Q: What is the target?

A: A HEAT repeat domain-containing protein from Chitinophagaceae, possibly just one domain of it.

Q: The target sequence is MKTHQELFNDLKQKSFSLKIEAIKQLEAVALSEPEIIVAHYPELFELLRSDKPKLKWGVTILISMTVQLAPETVFEQLGLLAEVADGESVIARDHYVKILAYLSAFSNYKETCIPLLLDEVLKSPLNQLPSYAETAAKAIEKEDAQQLSAIITARLPEISDWPPKTKRLEKVLKTLKIK

The starting minibinder is HDEEREEKREDREEIIQEILDKMLQRLLKAIAKKADNDDNEDRYETIMKLFRRRRERRYDRFRRRRRR

The two are predicted to dock like this:
């Protein structure tokens, strides 16, 4: 069985499949010993600069699972995370949305993170729209409810052919009215 | 029928563009509050670049549809 250090050493190897297998095993480490992931954040953030999409979204998963231990460090790298999420990876965007929502609870970060989170709802793919709207609704406070409501209302016609998705968005709108 | 549907779509796109503009202004305010004390200006420059490109791409699509 590989040690934590062996897994991080595998991330340095030439073999792409070895790197991806190490990322998958590090997900278990992120669940049981998240402090180990945080201790290697400098290496992980550097991997976000890679030209390999699967490596970038794999690292984004690890960061989203551990942001609670180092919110300031993750916020410092928010530009890099946003850039990765601006690519074609739905996985990377999903986890970026989770990071934004988490950081929005902090008064120091919410002024940056809330507009970015709302923009992710505004630009979300149709399949992710209900989930992103639900996530944003939980993260925002009363002052942002009107703007999120406007976003959801503007996008409702796009999903009218899918009653379950429409129902989820209408439920979010109701929760926003009582904030 | 087709003209009415196109007008409703154009109205929706104008609302979306206004929302995007408001979010850009919120980011500019947040950056102004923090920029003079923060060594991580690259974070904000990257975010603003992505947001402005997003806004420009949205506006270009809206304009092309109105031109047919």
């Amino acid at each position: 069985m590989k040690t934590h250090q062996e897994l991080f050493n595998d991330l340095k190897q030439k073999s792409f499949s070895l790197k991806i297998e190490a990322i998958k095993q590090l997900e278990a480490v992120a669940l049981s010993e998240p402090e180990i992931i945080v201790a290697h954040y400098p290496e992980l953030f550097e991997l976000l600069r890679s030209d390999k999409p699967k490596l970038k979204w794999g690292v984004t998963i690890l960061i989203s699972m551990t942001v609670q231990l180092a919110p300031e460090t993750v916020f410092e790298q928010l530009g890099l995370l946003a850039e990765v999420a601006d690519g074609e990876s739905v996985i990377a965007r999903d986890h970026y949305v989770k990071i934004l929502a988490y950081l929005s609870a902090f008064s120091n970060y919410k002024e940056t993170c809330i507009p970015l989170l709302l923009d992710e709802v505004l630009k979300s793919p149709l399949n992710q729209l209900p989930s992103y709207a639900e996530t944003a609704a939980k993260a925002i406070e009363k002052e942002d409810a009107q703007q999120l409501s406007a976003i959801i209302t503007a996008r409702l016609p796009e999903i009218s052919d899918w009653p379950p998705k429409t129902k989820r968005l209408e439920k979010v709108l109701k929760t926003l009215k009582i904030k | 029928h087709d003209e009415e549907r196109e007008e409703k779509r154009e109205d929706r796109e104008e609302i979306i563009q206004e929302i995007l503009d408001k979010m850009l202004q919120r980011l500019l305010k947040a950056i102004a509050k923090k920029a003079d004390n923060d060594d991580n200006e690259d974070r904000y420059e990257t975010i603003m670049k992505l947001f402005r490109r997003r806004r420009e791409r949205r506006y270009d699509r809206f304009r092309r549809r109105r031109r047919r």

Where is the site?

A: The binder's two helices lie across a mostly helical surface, including target residues Phe75 to Asp86, Asn108 to Lys123 and Asp144 to Glu158. Structures and binding effects here are a model's predictions, not measurements. Substitutions name binder residues; their contact partners are the target's.

Q: Binder Leu27 touches Thr112, Pro115 and Leu116, Arg54 pairs with Asp119, and Arg57 has no steady partner. Is p.Leu27Val/p.Arg54Gln/p.Arg57Gly predicted to bind worse?

A: Yes, worse. The mutant cannot be placed reliably, and no single substitution can be blamed.

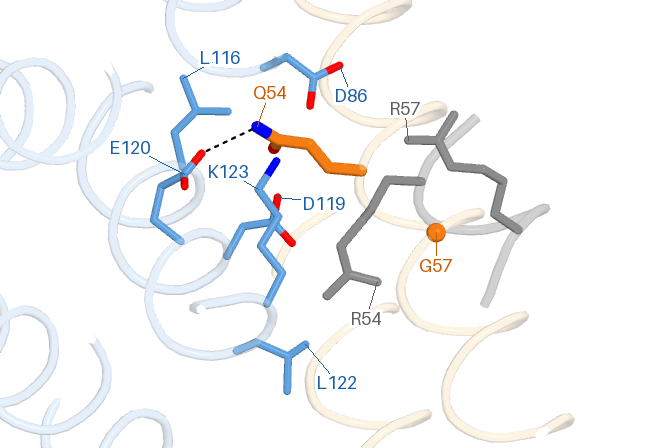
Substitutions p.Arg54Gln/p.Arg57Gly near target Asp86 and Asp119, with old side chains gray, new ones orange and target residues blue. Throughout, dashed lines are the polar contacts of just the one model drawn; the text follows the consensus of the predictions, so the two can differ.

Q: Is p.Leu27Ala alone, at that Thr112, Pro115 and Leu116 patch, predicted to be favourable?

A: No, unfavourable. Its placement is uncertain, but alanine probably leaves this largely nonpolar patch underfilled.

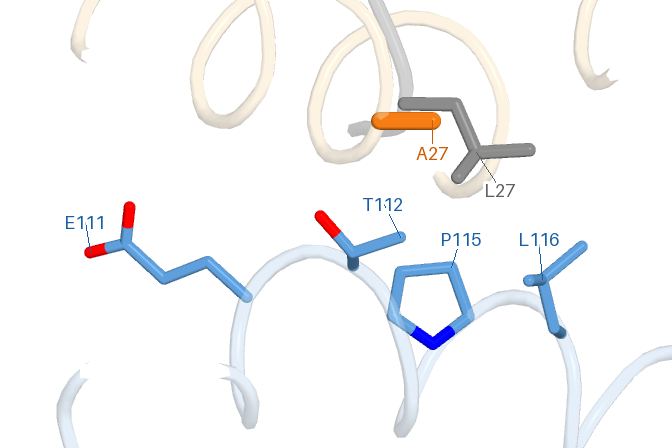
Substitution p.Leu27Ala beside target Thr112, Pro115 and Leu116.

Q: Binder Arg54 pairs with Asp119 but sits near positive Lys123. How does predicted binding shift with p.Arg54Lys?

A: Downward, with no dependable binding position. Keeping the charge seems insufficient in this design.

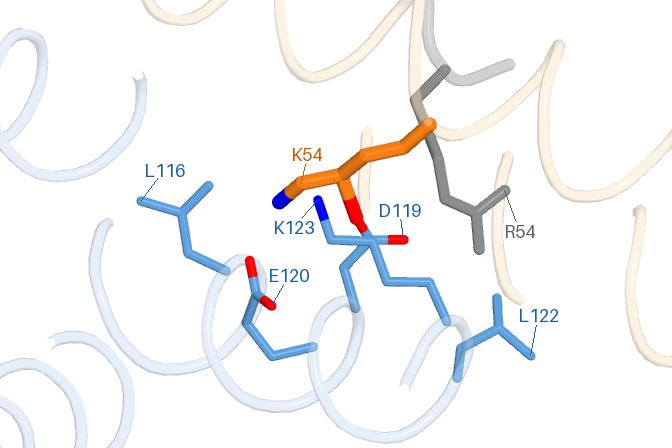
Substitution p.Arg54Lys near target Asp119 and Lys123.

Q: Binder Leu20 rests against Leu122. Is p.Leu20Ser predicted to strengthen or weaken binding?

A: To strengthen it greatly, making this the running best. Ser20 hydrogen-bonds to Lys123, and binder Arg54 gains a salt bridge to Glu120. A small polar residue may let the helices settle better at this charged edge.

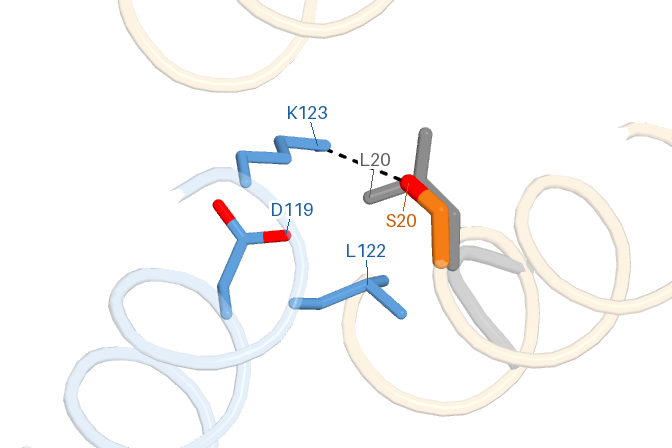
Substitution p.Leu20Ser beside target Leu122 and Lys123.

Q: Binder Arg54 now pairs with Glu120, touches Lys123 and lies near Arg93. Is p.Arg54Lys expected to bind worse here?

A: Yes, far worse, and no reliable complex emerges. Arginine's broader hydrogen-bonding head may matter at this stage.

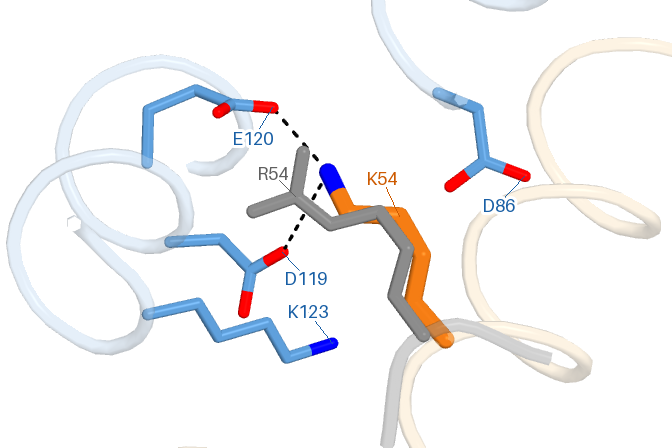
Substitution p.Arg54Lys near target Glu120 and Lys123.

Q: Binder Ala30 touches Glu111, Phe51 touches Asp119, and Arg55 grazes Lys123. Is p.Ala30Ile/p.Phe51Met/p.Arg55Glu favourable in the model?

A: No, strongly unfavourable. Isoleucine might crowd the target, but with the placement uncertain and the substitutions combined, the cause is unresolved.

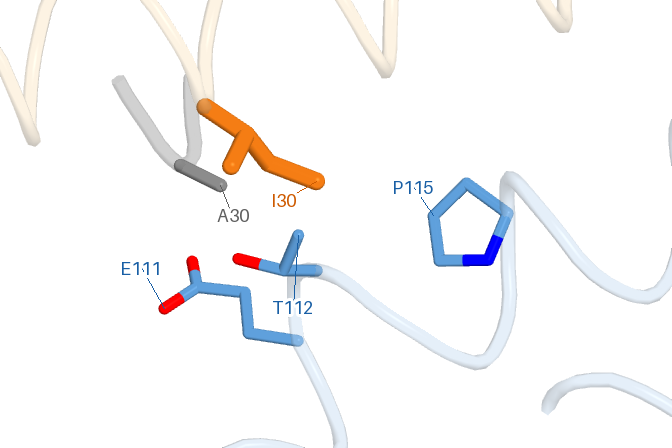
Substitution p.Ala30Ile beside target Glu111 and Thr112.

Q: Binder Met23 contacts Pro115, Leu118 and Gln147. How does predicted binding move with p.Met23Leu?

A: Upward, and this becomes the running best. Leu23 lies against Leu118 and Asp119, while binder Arg26 regains a hydrogen bond to Gln147. Leucine probably supplies nonpolar bulk while leaving Gln147 accessible.

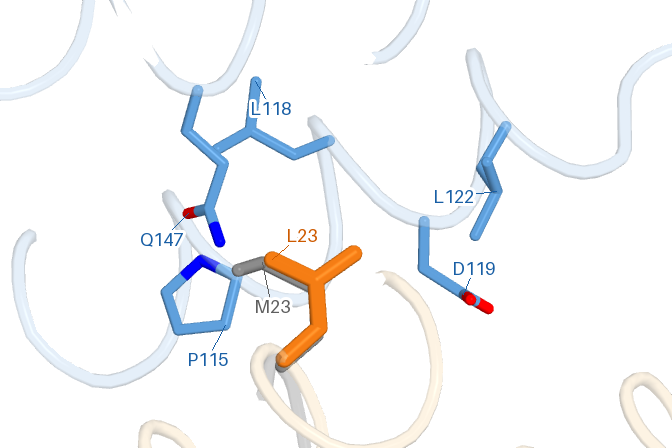
Substitution p.Met23Leu among target Leu118, Asp119 and Gln147.

Q: Binder Ile16 touches Leu122, Lys22 skims Gln147, and Arg43 hydrogen-bonds to Glu76's backbone. Does p.Ile16Leu/p.Lys22Glu/p.Arg43Asn strengthen or weaken predicted binding?

A: It strengthens it, and all three carry forward. Leu16 also reaches Ile151, Ala154 and Arg155; Glu22 hydrogen-bonds to Gln147; and Asn43 bonds to the backbone of Phe75, Glu76, Leu78 and Gly79. Any of these could contribute. Binder Ser20 loses its Lys123 bond, which thus seems dispensable.

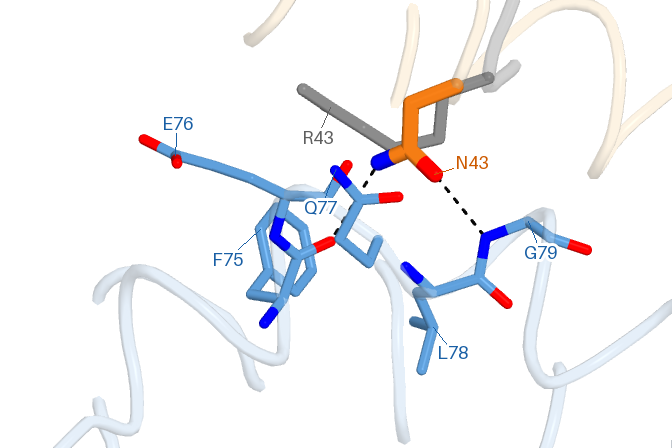
Substitution p.Arg43Asn beside target Phe75 to Gly79.

Q: Binder Arg54 now forms salt bridges with Asp86, Asp119 and Glu120. Is p.Arg54Lys predicted to bind worse than this running best?

A: No, about equally, and it is not adopted. Lys54 keeps the Glu120 bridge and still touches Asp86 and Lys123. Perhaps a better-anchored interface depends less on arginine.

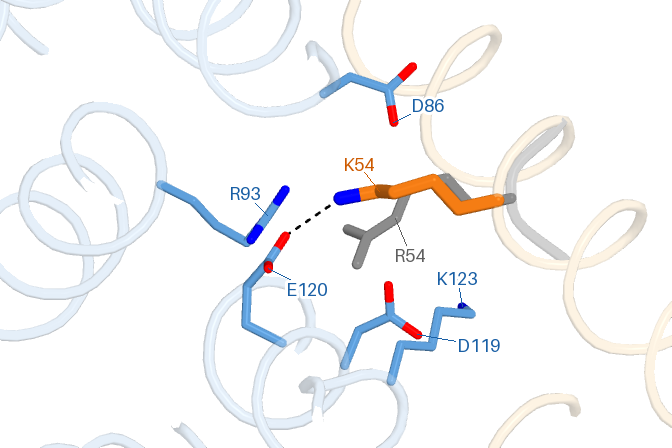
Substitution p.Arg54Lys among target Asp86, Asp119 and Glu120.

Q: Binder Leu50 lies over Ala82, Glu83 and Asp86. Is p.Leu50Val favourable for predicted binding?

A: It is neutral, so leucine stays. Valine keeps those partners, and binder Lys49 and Arg53 gain salt bridges to Glu83. This spot apparently tolerates a shorter side chain.

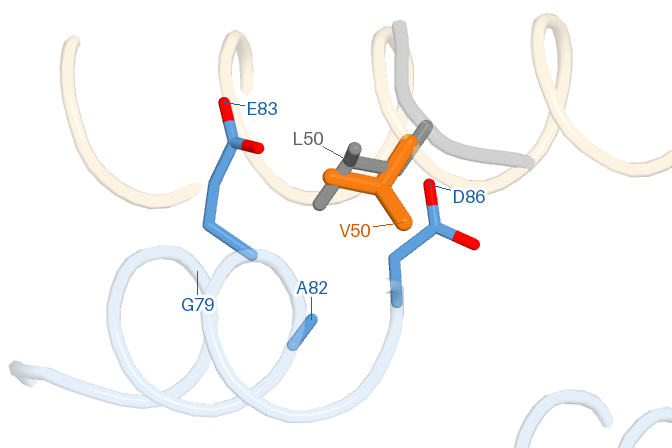
Substitution p.Leu50Val beside target Ala82, Glu83 and Asp86.

Q: Binder Leu27 now touches Thr112 and Leu116. What happens to predicted binding with p.Leu27Lys?

A: It falls sharply. Lys27 contacts Pro115 and Leu116, probably placing a charge in nonpolar surroundings. Binder Leu16 and Asn43 also lose contacts.

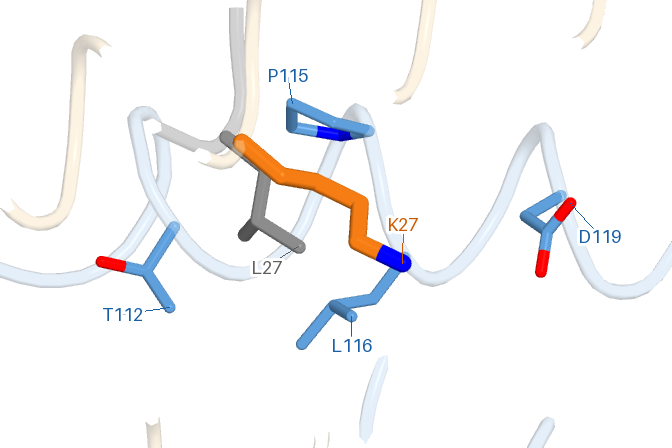
Substitution p.Leu27Lys beside target Thr112, Pro115 and Leu116.

Q: Binder Ile47 nestles against Leu78, Gly79 and Leu116. Is p.Ile47Leu predicted to strengthen or weaken binding?

A: Neither, so isoleucine stays. Leucine meets the same residues, suggesting that nonpolar bulk matters more here than branching.

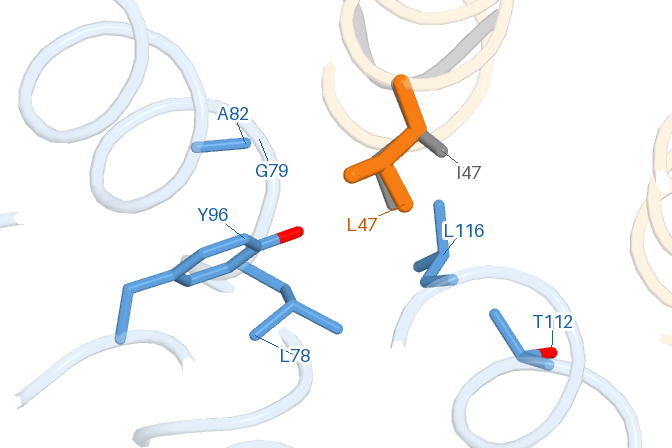
Substitution p.Ile47Leu beside target Leu78, Gly79 and Leu116.

Q: Binder Leu23 touches Pro115, Leu118 and Asp119, Leu27 touches Thr112 and Leu116, and Arg54 holds its salt bridges. Is p.Leu23Val/p.Leu27Ala/p.Arg54Gly expected to bind worse?

A: Yes, worse. Val23 loses Asp119, Ala27 touches only Pro115, and Gly54 has no lasting partner. Lost packing and charge pairing probably both count, though their shares are unknown.

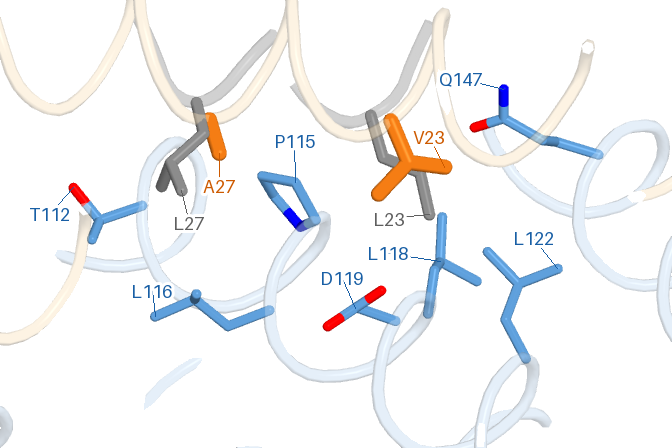
Substitutions p.Leu23Val/p.Leu27Ala near target Pro115, Leu116 and Leu118.

Q: Binder Asp21 has no steady partner, Phe51 touches Asp119, and Arg54 bridges to Asp86, Asp119 and Glu120. Is p.Asp21Ala/p.Phe51Met/p.Arg54Lys predicted to be favourable?

A: Neither favourable nor harmful, and it is set aside. Ala21 stays off the target, Met51 touches Leu116 and Asp119, and Lys54 pairs with Asp119 and Glu120. Conserving nonpolar bulk and positive charge seems sufficient here.

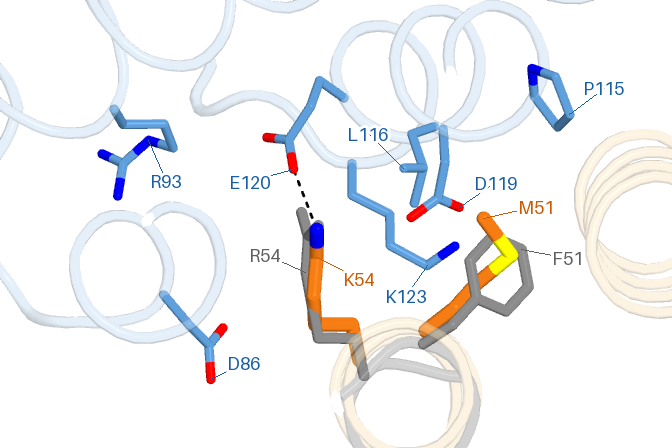
Substitutions p.Phe51Met/p.Arg54Lys near target Leu116, Asp119 and Glu120.

Q: Binder Ile15 brushes Ala154, Asn43 bonds to the backbone around Glu76, and Arg57 pairs with Asp86. How does predicted binding shift with p.Ile15Leu/p.Asn43His/p.Arg57Tyr?

A: Steeply downward. Leu15 still only brushes Ala154. His43 touches Gln77 and Leu78 but keeps only the Glu76 backbone bond, and Tyr57 loses the salt bridge. Either polar loss could be responsible.

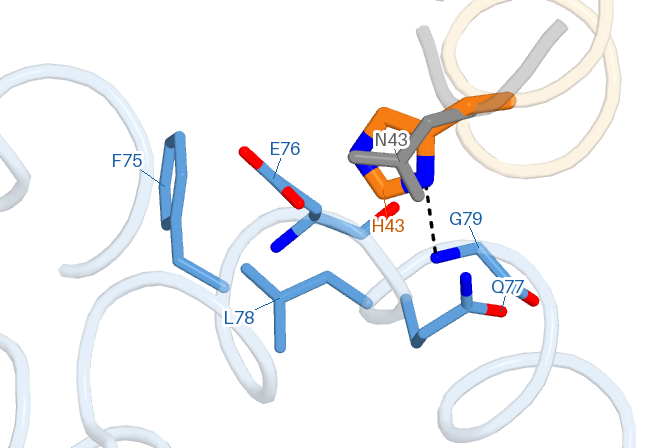
Substitution p.Asn43His beside target Phe75 to Gly79.

Q: Binder Ala30 sits against Glu111. Does p.Ala30Ser strengthen or weaken predicted binding?

A: It stays about the same, and alanine remains. Ser30 hydrogen-bonds to Thr112 and Glu111's backbone, perhaps merely offsetting the cost of taking its hydroxyl out of water.

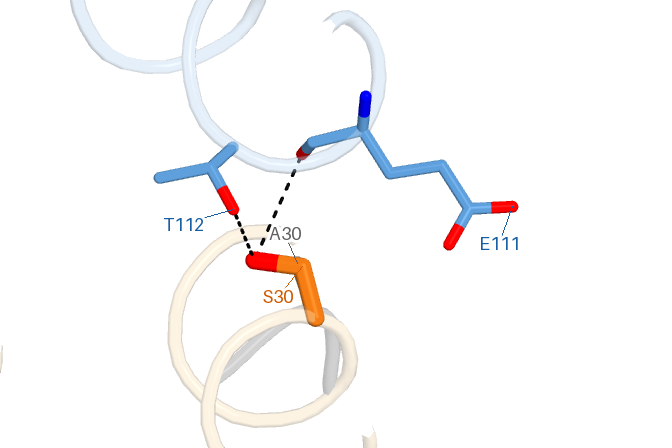
Substitution p.Ala30Ser beside target Glu111 and Thr112.

Q: Binder Leu16 contacts Leu122, Ile151, Ala154 and Arg155, Leu27 meets Thr112 and Leu116, and Arg58 touches Leu122. Is p.Leu16Glu/p.Leu27Met/p.Arg58Ile predicted to bind worse?

A: Yes, worse. Met27 and Ile58 keep the old partners, adding Pro115 and Lys123 respectively. Glu16 retains only Leu122 and approaches negative Glu158, making it the likeliest cause, though it is not tested alone.

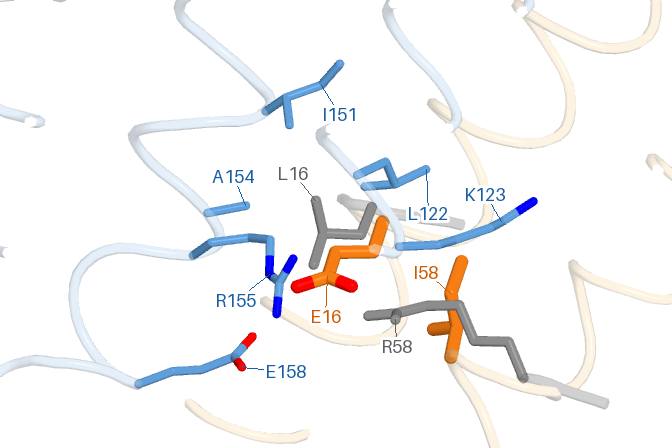
Substitutions p.Leu16Glu/p.Arg58Ile near target Leu122, Ile151 and Glu158.

Q: Is p.Arg54Phe, replacing the partner of Asp86, Asp119 and Glu120, a favourable change in the model?

A: No, unfavourable. Phe54 touches only Lys123. An uncharged ring cannot form salt bridges, which probably explains the drop.

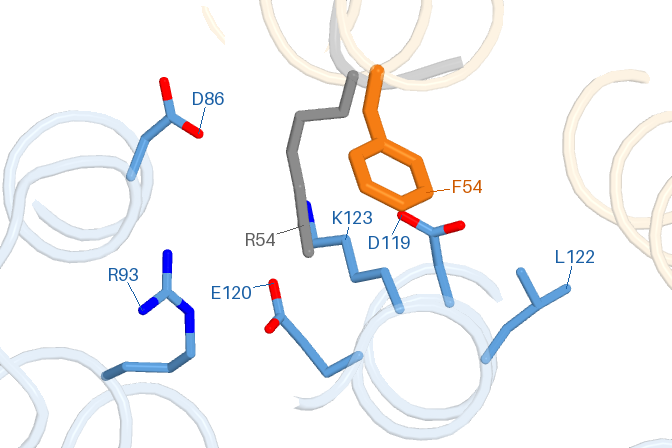
Substitution p.Arg54Phe near target Asp86, Asp119, Glu120 and Lys123.

Q: Which design is best overall?

A: The one carrying p.Ile16Leu/p.Leu20Ser/p.Lys22Glu/p.Met23Leu/p.Arg43Asn. It is predicted to bind far better than the start, with a confidently modelled interface.

Its sequence is HDEEREEKREDREEILQEISDELLQRLLKAIAKKADNDDNEDNYETIMKLFRRRRERRYDRFRRRRRR

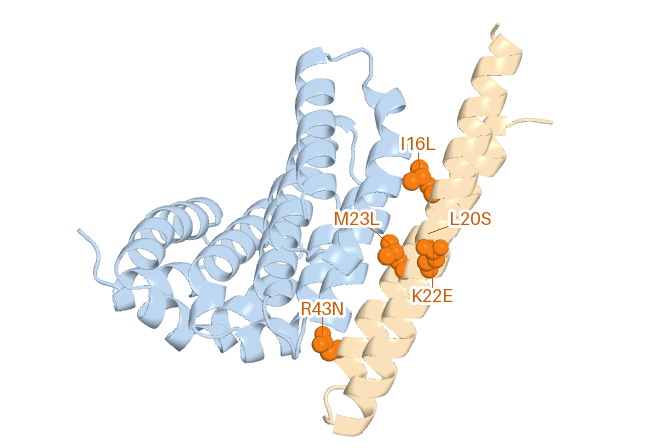
The whole final complex, target pale blue and binder pale orange, with side chains that differ from the start as orange spheres.

Q: What does this target want from a binder?

A: The predictions favour nonpolar side chains along the first helix: Leu16 and Ile19 toward target Leu122 and Ile151, and Leu23 and Leu27 over target Pro115, Leu116 and Leu118. On the second helix, isoleucine or leucine suits position 47, and leucine or valine position 50. Serine is preferred to leucine at binder position 20, and either alanine or serine fits at 30.

Polar contacts surround this core. Binder Arg26 meets target Asp144 and Gln147, and binder position 54 needs a positive charge for target Asp86, Asp119 and Glu120, with arginine safer than lysine across designs. Binder Asn43, against the target backbone around Glu76, and Glu22, against target Gln147, are supported only together with Leu16.

The predictions argue against alanine or lysine at binder position 27 and phenylalanine at 54. Less certainly, they also discourage a negative charge at 16 and giving up the polar contacts of Asn43 and Arg57.